# Editing a nanobody against a dioxygenase ferredoxin

The target is the ferredoxin subunit of a benzene 1,2-dioxygenase system from the Terrabacteria group.

Target sequence: MIEHPVKVAELSELEPGAAVVIPPEVSGHSGPIALFNTDGGFRAVEDLCTHLGASLAKSRVEGNEVDCWLHHGRFCLDTGKATKYPAREQLATFPVEVRGTAVWLLP

Starting nanobody: QVQLVETGGGLVQPGGSLRLSCTASGFTFSSYGMNWVRQAPGKGLEWLSLISRKGLLISYADSVKGRFTISRDNAKNTLYLQMNSLQPDDTAVYFCARGIKGYYVPSLDLLDHWGQGTQVTVSS

This is the structural model for those sequences.
Amino acid sequence: MIEHPVKVAELSELEPGAAVVIPPEVSGHSGPIALFNTDGGFRAVEDLCTHLGASLAKSRVEGNEVDCWLHHGRFCLDTGKATKYPAREQLATFPVEVRGTAVWLLP
Amino acid sequence: QVQLVETGGGLVQPGGSLRLSCTASGFTFSSYGMNWVRQAPGKGLEWLSLISRKGLLISYADSVKGRFTISRDNAKNTLYLQMNSLQPDDTAVYFCARGIKGYYVPSLDLLDHWGQGTQVTVSS
Repeated sequence: MIEHPVKVAELSELEPGAAVVIPPEVSGHSGPIALFNTDGGFRAVEDLCTHLGASLAKSRVEGNEVDCWLHHGRFCLDTGKATKYPAREQLATFPVEVRGTAVWLLP
Repeated sequence: QVQLVETGGGLVQPGGSLRLSCTASGFTFSSYGMNWVRQAPGKGLEWLSLISRKGLLISYADSVKGRFTISRDNAKNTLYLQMNSLQPDDTAVYFCARGIKGYYVPSLDLLDHWGQGTQVTVSS
């Protein structure tokens, strides 16, 4: 569980389209978190696709959705909602802020 | 003509330490995340660690966390792996690998150039 804001990256390392896996020991969350620098800003969701546990950080992002590279289910990055079968269960999402030169993950 | 050349492998006793180096040429080293990967005898490739282009993002596989330390020196175009508390099951060929620009993800699929590897053998 994320109890306090956590710095997860420097802004200067994350060009548009960048994808990062944030490990549990950094975030305090029970599993890995995928952070994306999308056209609409930074978005963070649980990294493991709910179907077979594929890493979403490896997957294509189009607009505000990520397409699981293994089974092509889709999730909305803003809400975590499954938007295309076989994705069914909602992903946890995590607020992200840029503070100065750093990207922060929020509770 | 991307080139990655690993050095520093060798024979070491259990509990020992070794420092690997990877010298990069043919590309702008400071623009890419870099990775270490190993292949033990008779086994598949195992991703070990990554470091972002400026060295501010670092991750490790659970199997090496706390024993291995990745670092880079962008002025020298060199990636390092400090390996401590080595055990016989750390015996492997160790590869330096360049990540796809912008991706700091622990995945073998996102590594576009590989070195030839350097042998590390941990044996009494």

All structures here are computed models, and the binding outcomes are predictions drawn from them, not measurements. Numbering runs sequentially along each chain, and residues not marked as the target's belong to the binder.

## The site

In the starting complex, CDR3 pairs its backbone with a target strand at Ala19 and Val21, then reaches target Lys58. CDR2 gathers around target Glu13, and framework Lys65 forms a salt bridge with target Glu25.

Each candidate is built from, and compared with, the best design so far, called the parent sequence. Edits carry forward only when they improve on it.

## Candidate 1: L56K/G102F

Leu56 in CDR2 lies against target Glu10 and Glu13, while Gly102 in CDR3 pairs backbones with target Ala19. With L56K/G102F, the modelled complex seems far more loosely bound. No reliable binding geometry emerges, so contacts cannot show which edit is responsible.

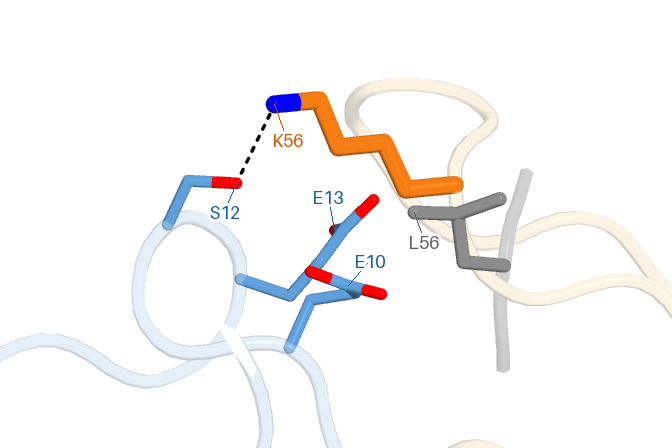
L56K, with the old side chain gray, the new one orange, and target Glu10, Ser12 and Glu13 blue. In every panel, a dashed line is a polar contact in that particular model; the text counts only contacts that most of the models share.

## Candidate 2: G102N

Gly102 offers target Ala19 only its backbone. The G102N variant, set against the parent sequence, is a stronger predicted binder and replaces it. Asn102 keeps the backbone bond and also rests on target Ala18. A modest side chain probably fills unused space and makes the loop less flexible.

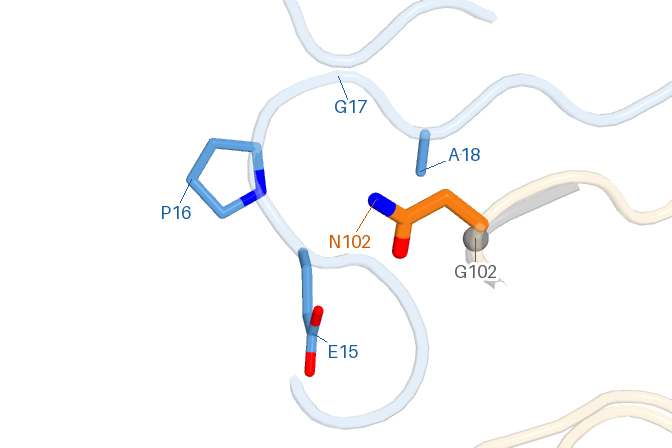
G102N beside target Glu15 through Ala18.

## Candidate 3: L56G/N102G

Leu56 contacts target Glu10 and Glu13, and Asn102 contacts target Ala18. With both glycines in place, the binder is predicted to match the parent sequence. Those side-chain contacts vanish, but the backbone bonds persist and Gly102 adds one to target Glu15. Shrinking residue 56 may offset the loss of asparagine.

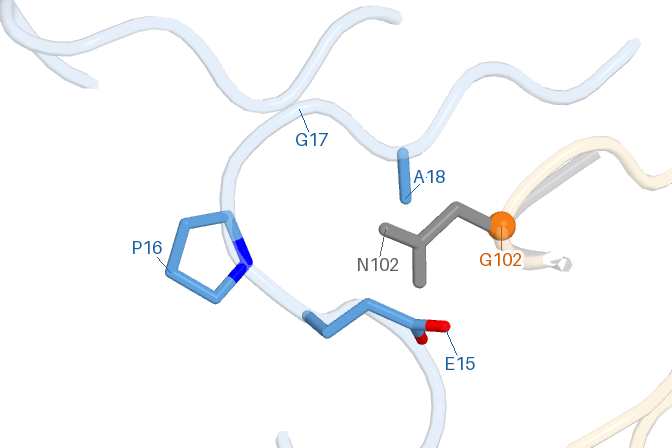
N102G beside target Glu15 through Ala18.

## Candidate 4: K101G/N102G

Lys101 in CDR3 has no steady partner, whereas Asn102 meets target Ala18 and Ala19. The predicted consequence of K101G/N102G is weakened binding. Gly101 only grazes target Glu15, the packing on target Ala18 goes, and CDR2 loses backbone bonds to target Glu13. Consecutive glycines may leave CDR3 too mobile.

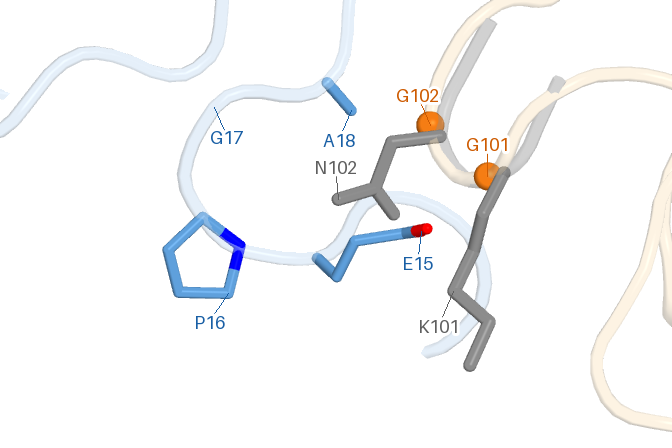
K101G/N102G near target Glu15 through Ala18.

## Candidate 5: V105I

Val105 in CDR3 sits against target Val21 and Ala57. In this binder, V105I leaves predicted binding about the same. Ile105 also reaches target Ala19 and Lys58, but CDR2 gives up backbone bonds to target Glu13, so gains and losses may cancel.

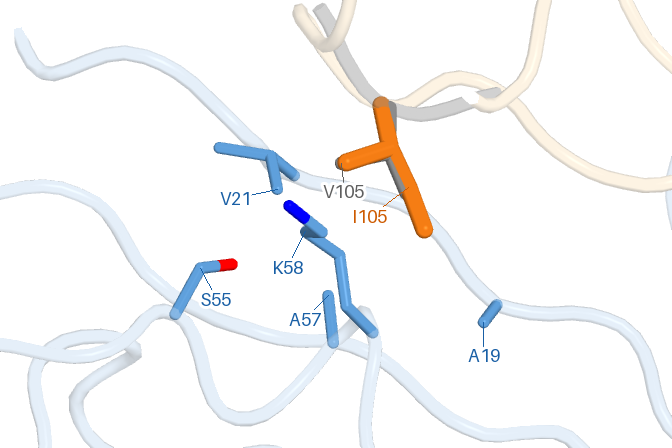
V105I among target Ala19, Val21, Ala57 and Lys58.

## Candidate 6: Y104V/P106L/D109W

In CDR3, Tyr104 pairs with the target strand and covers its Val20, Pro106 touches target Val21, and Asp109 forms a salt bridge with target Lys58. With these edits, the modelled complex seems much more loosely bound. Its arrangement is uncertain. Losing an aromatic ring, proline's rigidity or the charge pair could each contribute.

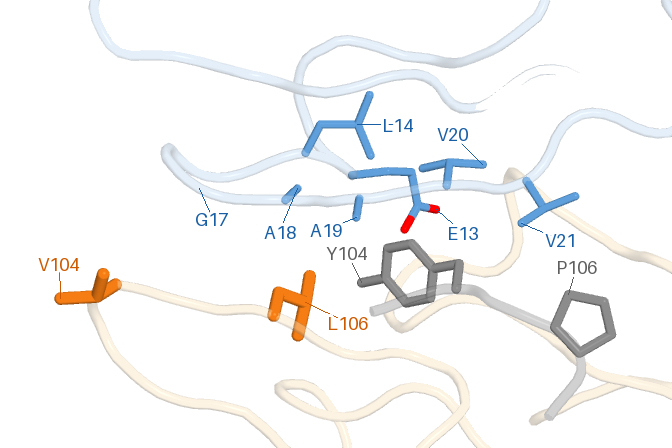
Y104V/P106L laid onto the earlier design's pose, near target Leu14, Val20 and Val21.

## Candidate 7: R53N/L56A/Y104M

Arg53 in CDR2 hydrogen-bonds to target Ser12 and pairs its charge with target Glu15. Leu56 contacts target Glu10 and Glu13, and Tyr104 covers target Leu14 and Val20. This variant is a stronger predicted binder and becomes the parent sequence.

Asn53 now rests on target Glu13 and Ala56 on target Ala9. Met104 retains the strand pairing and the contact with target Val20, while Asn102 gains a hydrogen bond to the backbone of target Glu15. Slimmer side chains may let both loops settle better, though no single edit can take the credit.

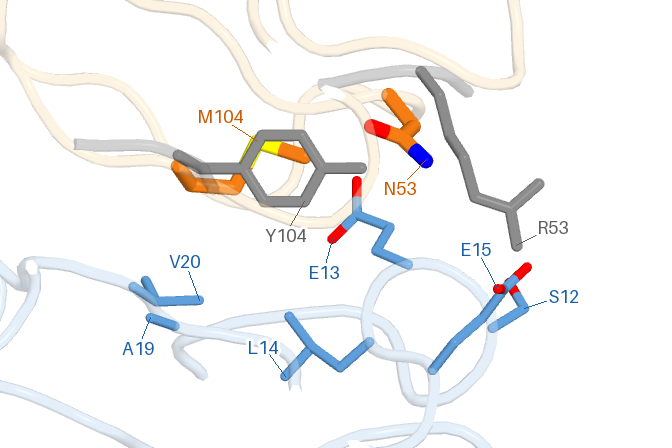
R53N/Y104M near target Glu13, Glu15 and Val20.

## Candidate 8: V105Y/D109E

Val105 nestles among target Ala19, Val21 and Ala57, and Asp109 pairs with target Lys58. With V105Y/D109E in place, the binder is predicted to fall far short of the parent sequence. It cannot be placed reliably. Glutamate preserves the charge, so tyrosine's bulk is the likelier, though unproven, cause.

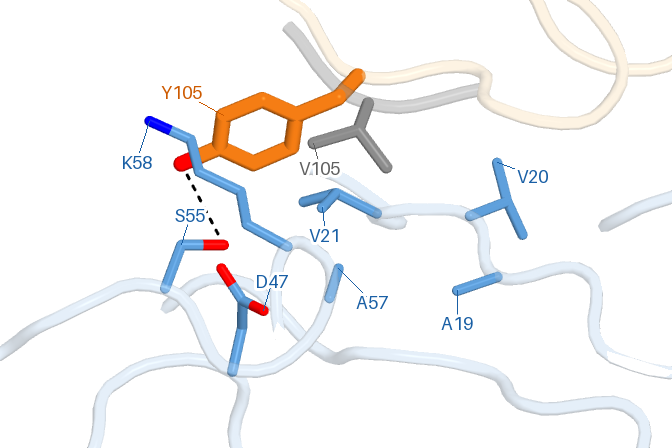
V105Y among target Ala19, Val21, Ala57 and Lys58.

## Candidate 9: A56K/N102G/M104Y

Ala56 touches target Ala9, Asn102 bonds to the target backbone at Glu15 and Pro16, and Met104 lies on target Val20. The computed consequence is greatly weakened binding, with no dependable pose. Gly102 and Tyr104 dock together in the starting design, so suspicion falls on Lys56, shared with candidate 1.

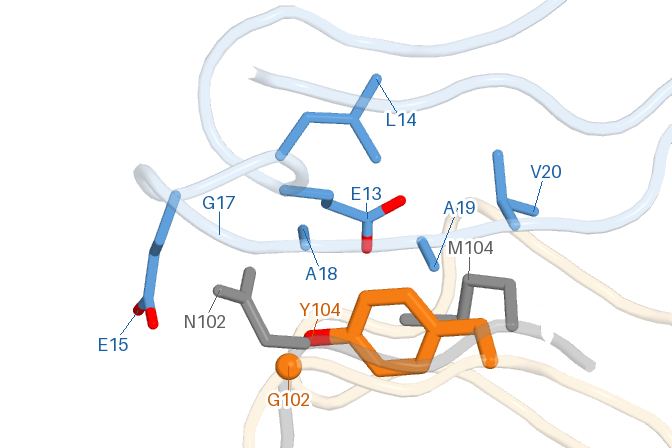
N102G/M104Y near target Glu15, Ala18 and Val20.

## Candidate 10: N53R/A56G/N102G

Asn53 contacts target Glu13, Ala56 target Ala9, and Asn102 target Glu15 and Ala18. In this binder, the edits sharply reduce predicted binding, and the docking is unresolved. The sequence differs from candidate 3 only by Met104, suggesting that methionine's value depends on the residues at 53, 56 and 102.

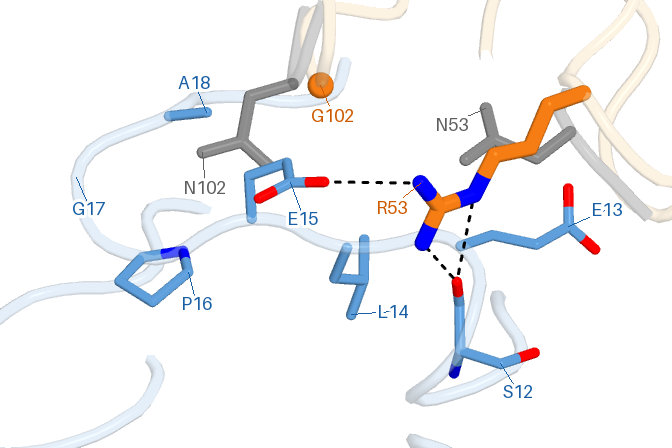
N53R/N102G along target Ser12 through Ala18.

## Candidate 11: S59Y/V105K

Ser59 in CDR2 touches target Pro23, and Val105 occupies the nonpolar patch around target Val21. With S59Y/V105K, the computed complex seems far more loosely bound. There are no trustworthy contacts to read. Lysine would plausibly suit neither that patch nor nearby target Lys58, although Tyr59 may also interfere.

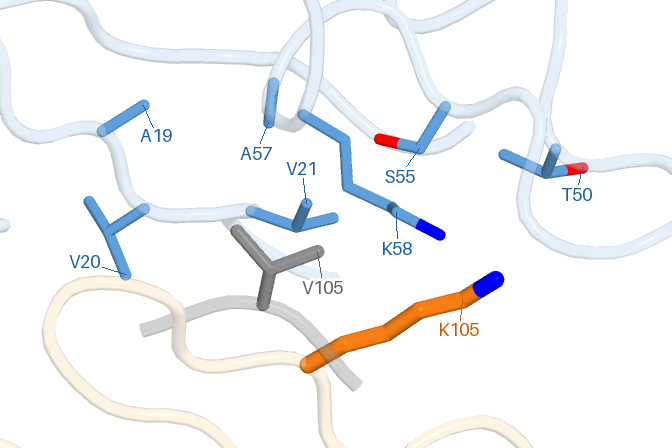
V105K among target Ala19, Val21, Ala57 and Lys58.

## Candidate 12: K54L/L110F

Lys54 in CDR2 hydrogen-bonds to target Ser12 and lies against target Glu13, while Leu110 in CDR3 just brushes target Lys58. The K54L/L110F variant is a stronger predicted binder and becomes the parent sequence.

Leu54 packs against target Glu10 and Glu13, keeping its backbone bond, and Phe110 leans on target Lys58. Charged side chains have hydrocarbon stems, which both new residues probably exploit.

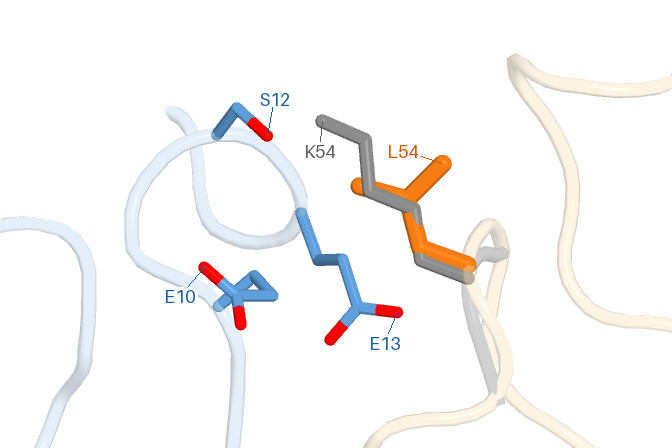
K54L beside target Glu10, Ser12 and Glu13.

## Candidate 13: L54K/N102G/M104Y

Leu54 covers target Glu10 and Glu13, Asn102 holds target Glu15 and Ala18, and Met104 meets target Val20. With these reversions in place, the binder is expected to underperform the parent sequence by a wide margin. Lys54 and Tyr104 regain their side-chain hydrogen bonds, but Gly102 loses the pairing with target Ala19. That fraying may contribute to the loss.

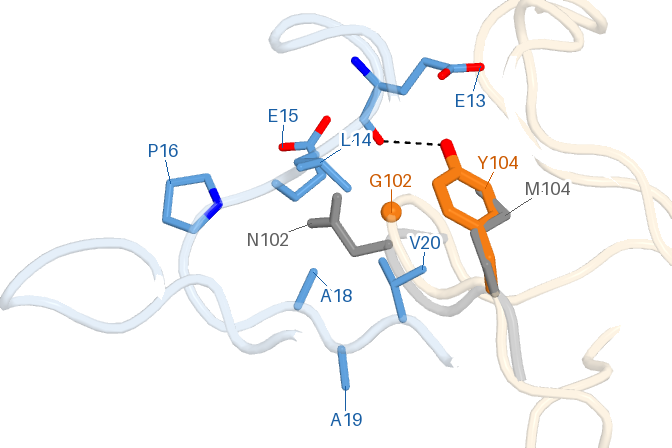
N102G/M104Y beside target Glu15, Ala19 and Val20.

## Candidate 14: L57N/M104I

Leu57 in CDR2 contacts target Val26, and Met104 contacts target Val20. The predicted consequence of L57N/M104I is much weaker binding. Asn57 trades nonpolar packing for a hydrogen bond to the backbone of target Val21, and Asp109 loses its salt bridge. Ile104 keeps methionine's contacts, which points tentatively to position 57.

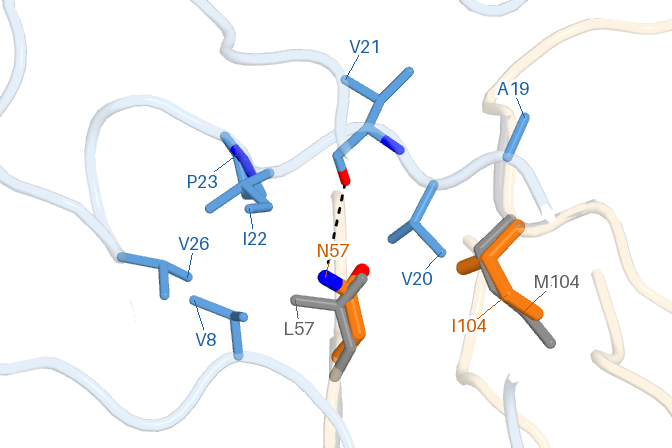
L57N/M104I near target Val20, Val21 and Val26.

## Candidate 15: A56K

Ala56 rests against target Ala9. In this binder, A56K alone greatly reduces predicted binding and leaves the pose undetermined. Although target Glu10 and Glu13 are close, a positive charge does not help. Since leucine, alanine and glycine can all be accommodated, the cost may lie in burying that charge.

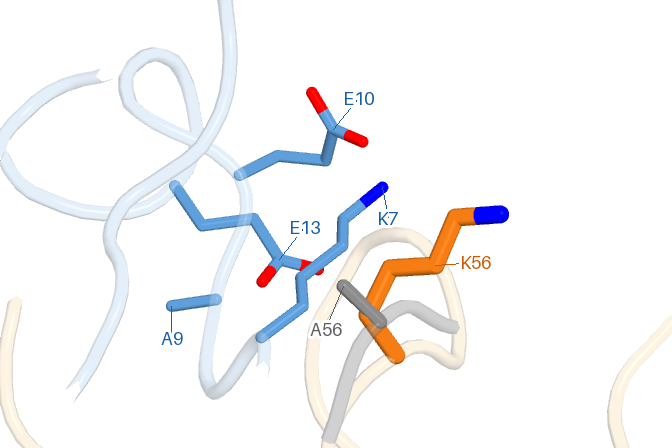
A56K near target Lys7, Ala9, Glu10 and Glu13.

## Candidate 16: N102Y/Y103M/P106F

Asn102, Tyr103 and Pro106 line the target strand at its Ala18, Ala19 and Val21, respectively. With these edits, the modelled complex seems much more loosely bound. No convincing arrangement appears. New rings at both ends of the paired segment may disrupt its backbone bonds.

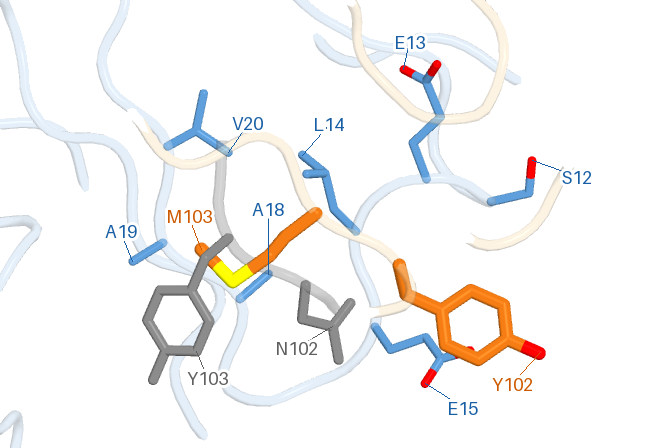
N102Y/Y103M laid onto the earlier design's pose, near target Glu15, Ala18 and Ala19.

## Candidate 17: F110Y

Phe110 lies along target Lys58. The F110Y variant, set against the parent sequence, is predicted to be a roughly equivalent binder. Tyr110 keeps that contact, Asn102 gains a bond to the backbone of target Pro16, and the Asp109 salt bridge disappears. Either ring appears to serve.

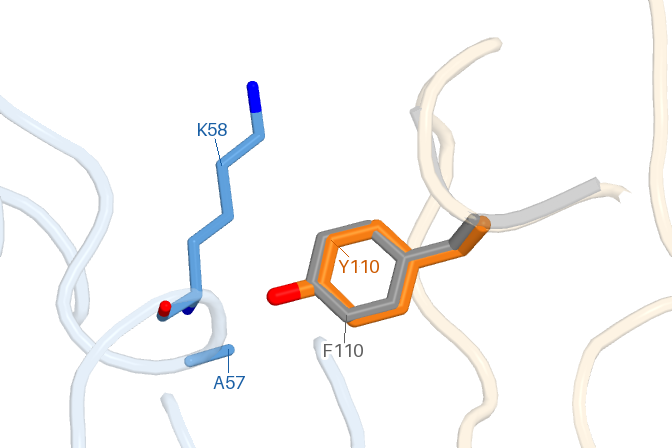
F110Y beside target Ala57 and Lys58.

## Candidate 18: N102G/M104Y

Asn102 engages target Glu15, Ala18 and Ala19, and Met104 covers target Val20. With N102G/M104Y in place, the binder is predicted to underperform the parent sequence. Tyr104 adds contacts with target Glu13 and Leu14, but Gly102 again slips from the strand. Candidate 13 differs only by Lys54 and fares worse still, which supports a real contribution from Leu54.

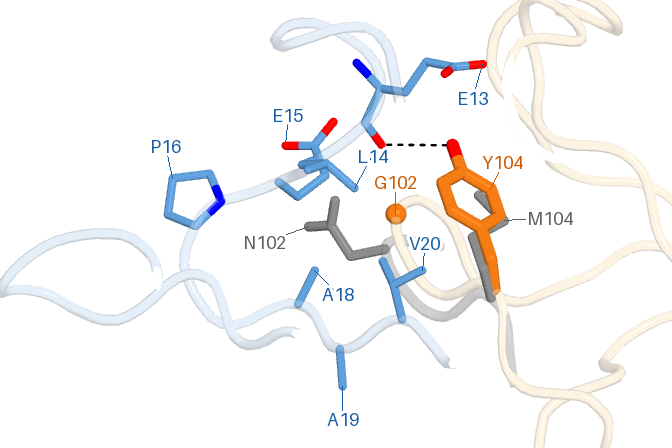
N102G/M104Y near target Glu13, Leu14 and Ala19.

## Candidate 19: I58F/V105I/P106F

Ile58 in CDR2 skims target Pro23 and Val26, Val105 touches target Val21 and Lys58, and Pro106 also meets target Val21. The computed consequence is severely weakened binding, without a well-defined complex. V105I alone is tolerated in candidate 5, so one or both phenylalanines are more likely responsible.

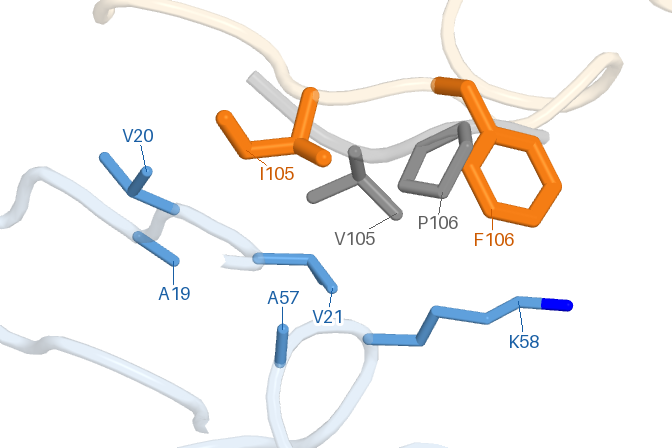
V105I/P106F laid onto the earlier design's pose, near target Val21, Ala57 and Lys58.

## The resulting design

The best design is candidate 12, which carries R53N/K54L/L56A/G102N/Y104M/L110F. Its interface is modelled with confidence, and its predicted binding is far better than the starting nanobody's.

Final sequence: QVQLVETGGGLVQPGGSLRLSCTASGFTFSSYGMNWVRQAPGKGLEWLSLISNLGALISYADSVKGRFTISRDNAKNTLYLQMNSLQPDDTAVYFCARGIKNYMVPSLDFLDHWGQGTQVTVSS

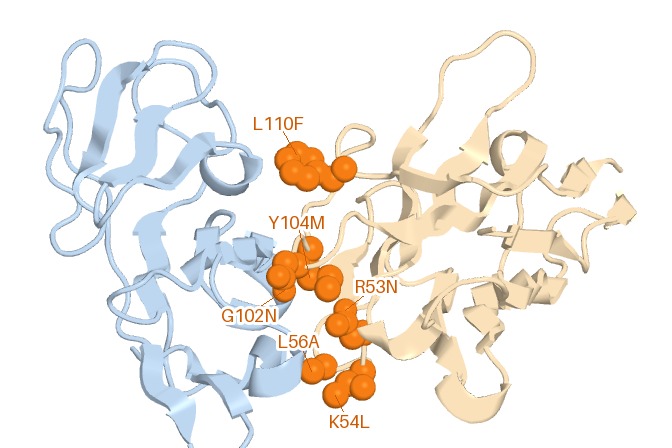
The whole final complex, with the target pale blue, the binder pale orange and the changed side chains as orange spheres.

## What this target wants

The predictions favor a CDR3 whose backbone at 102 and 104 pairs with target Ala19 and Val21. Position 102 suits asparagine, which both packs and hydrogen-bonds. Methionine serves at 104 when accompanied by Asn53, Ala56 and Asn102. Position 105 suits valine or isoleucine, flanked by Tyr103 and Pro106. Target Lys58 accepts an aromatic ring at 110 alongside Asp109.

In CDR2, they favor hydrogen bonds around target Glu13, largely from the backbone, with uncharged side chains: Asn53, Leu54, a small residue at 56 and nonpolar Leu57. Framework Lys65 keeps its salt bridge to target Glu25.

The clearest thing to avoid is lysine at 56, and leucine is preferred to lysine at 54, despite the acidic surface. Aromatic rings at 102, tyrosine or lysine at 105, and replacements for Pro106 also accompany large predicted losses, though only in combination with other edits.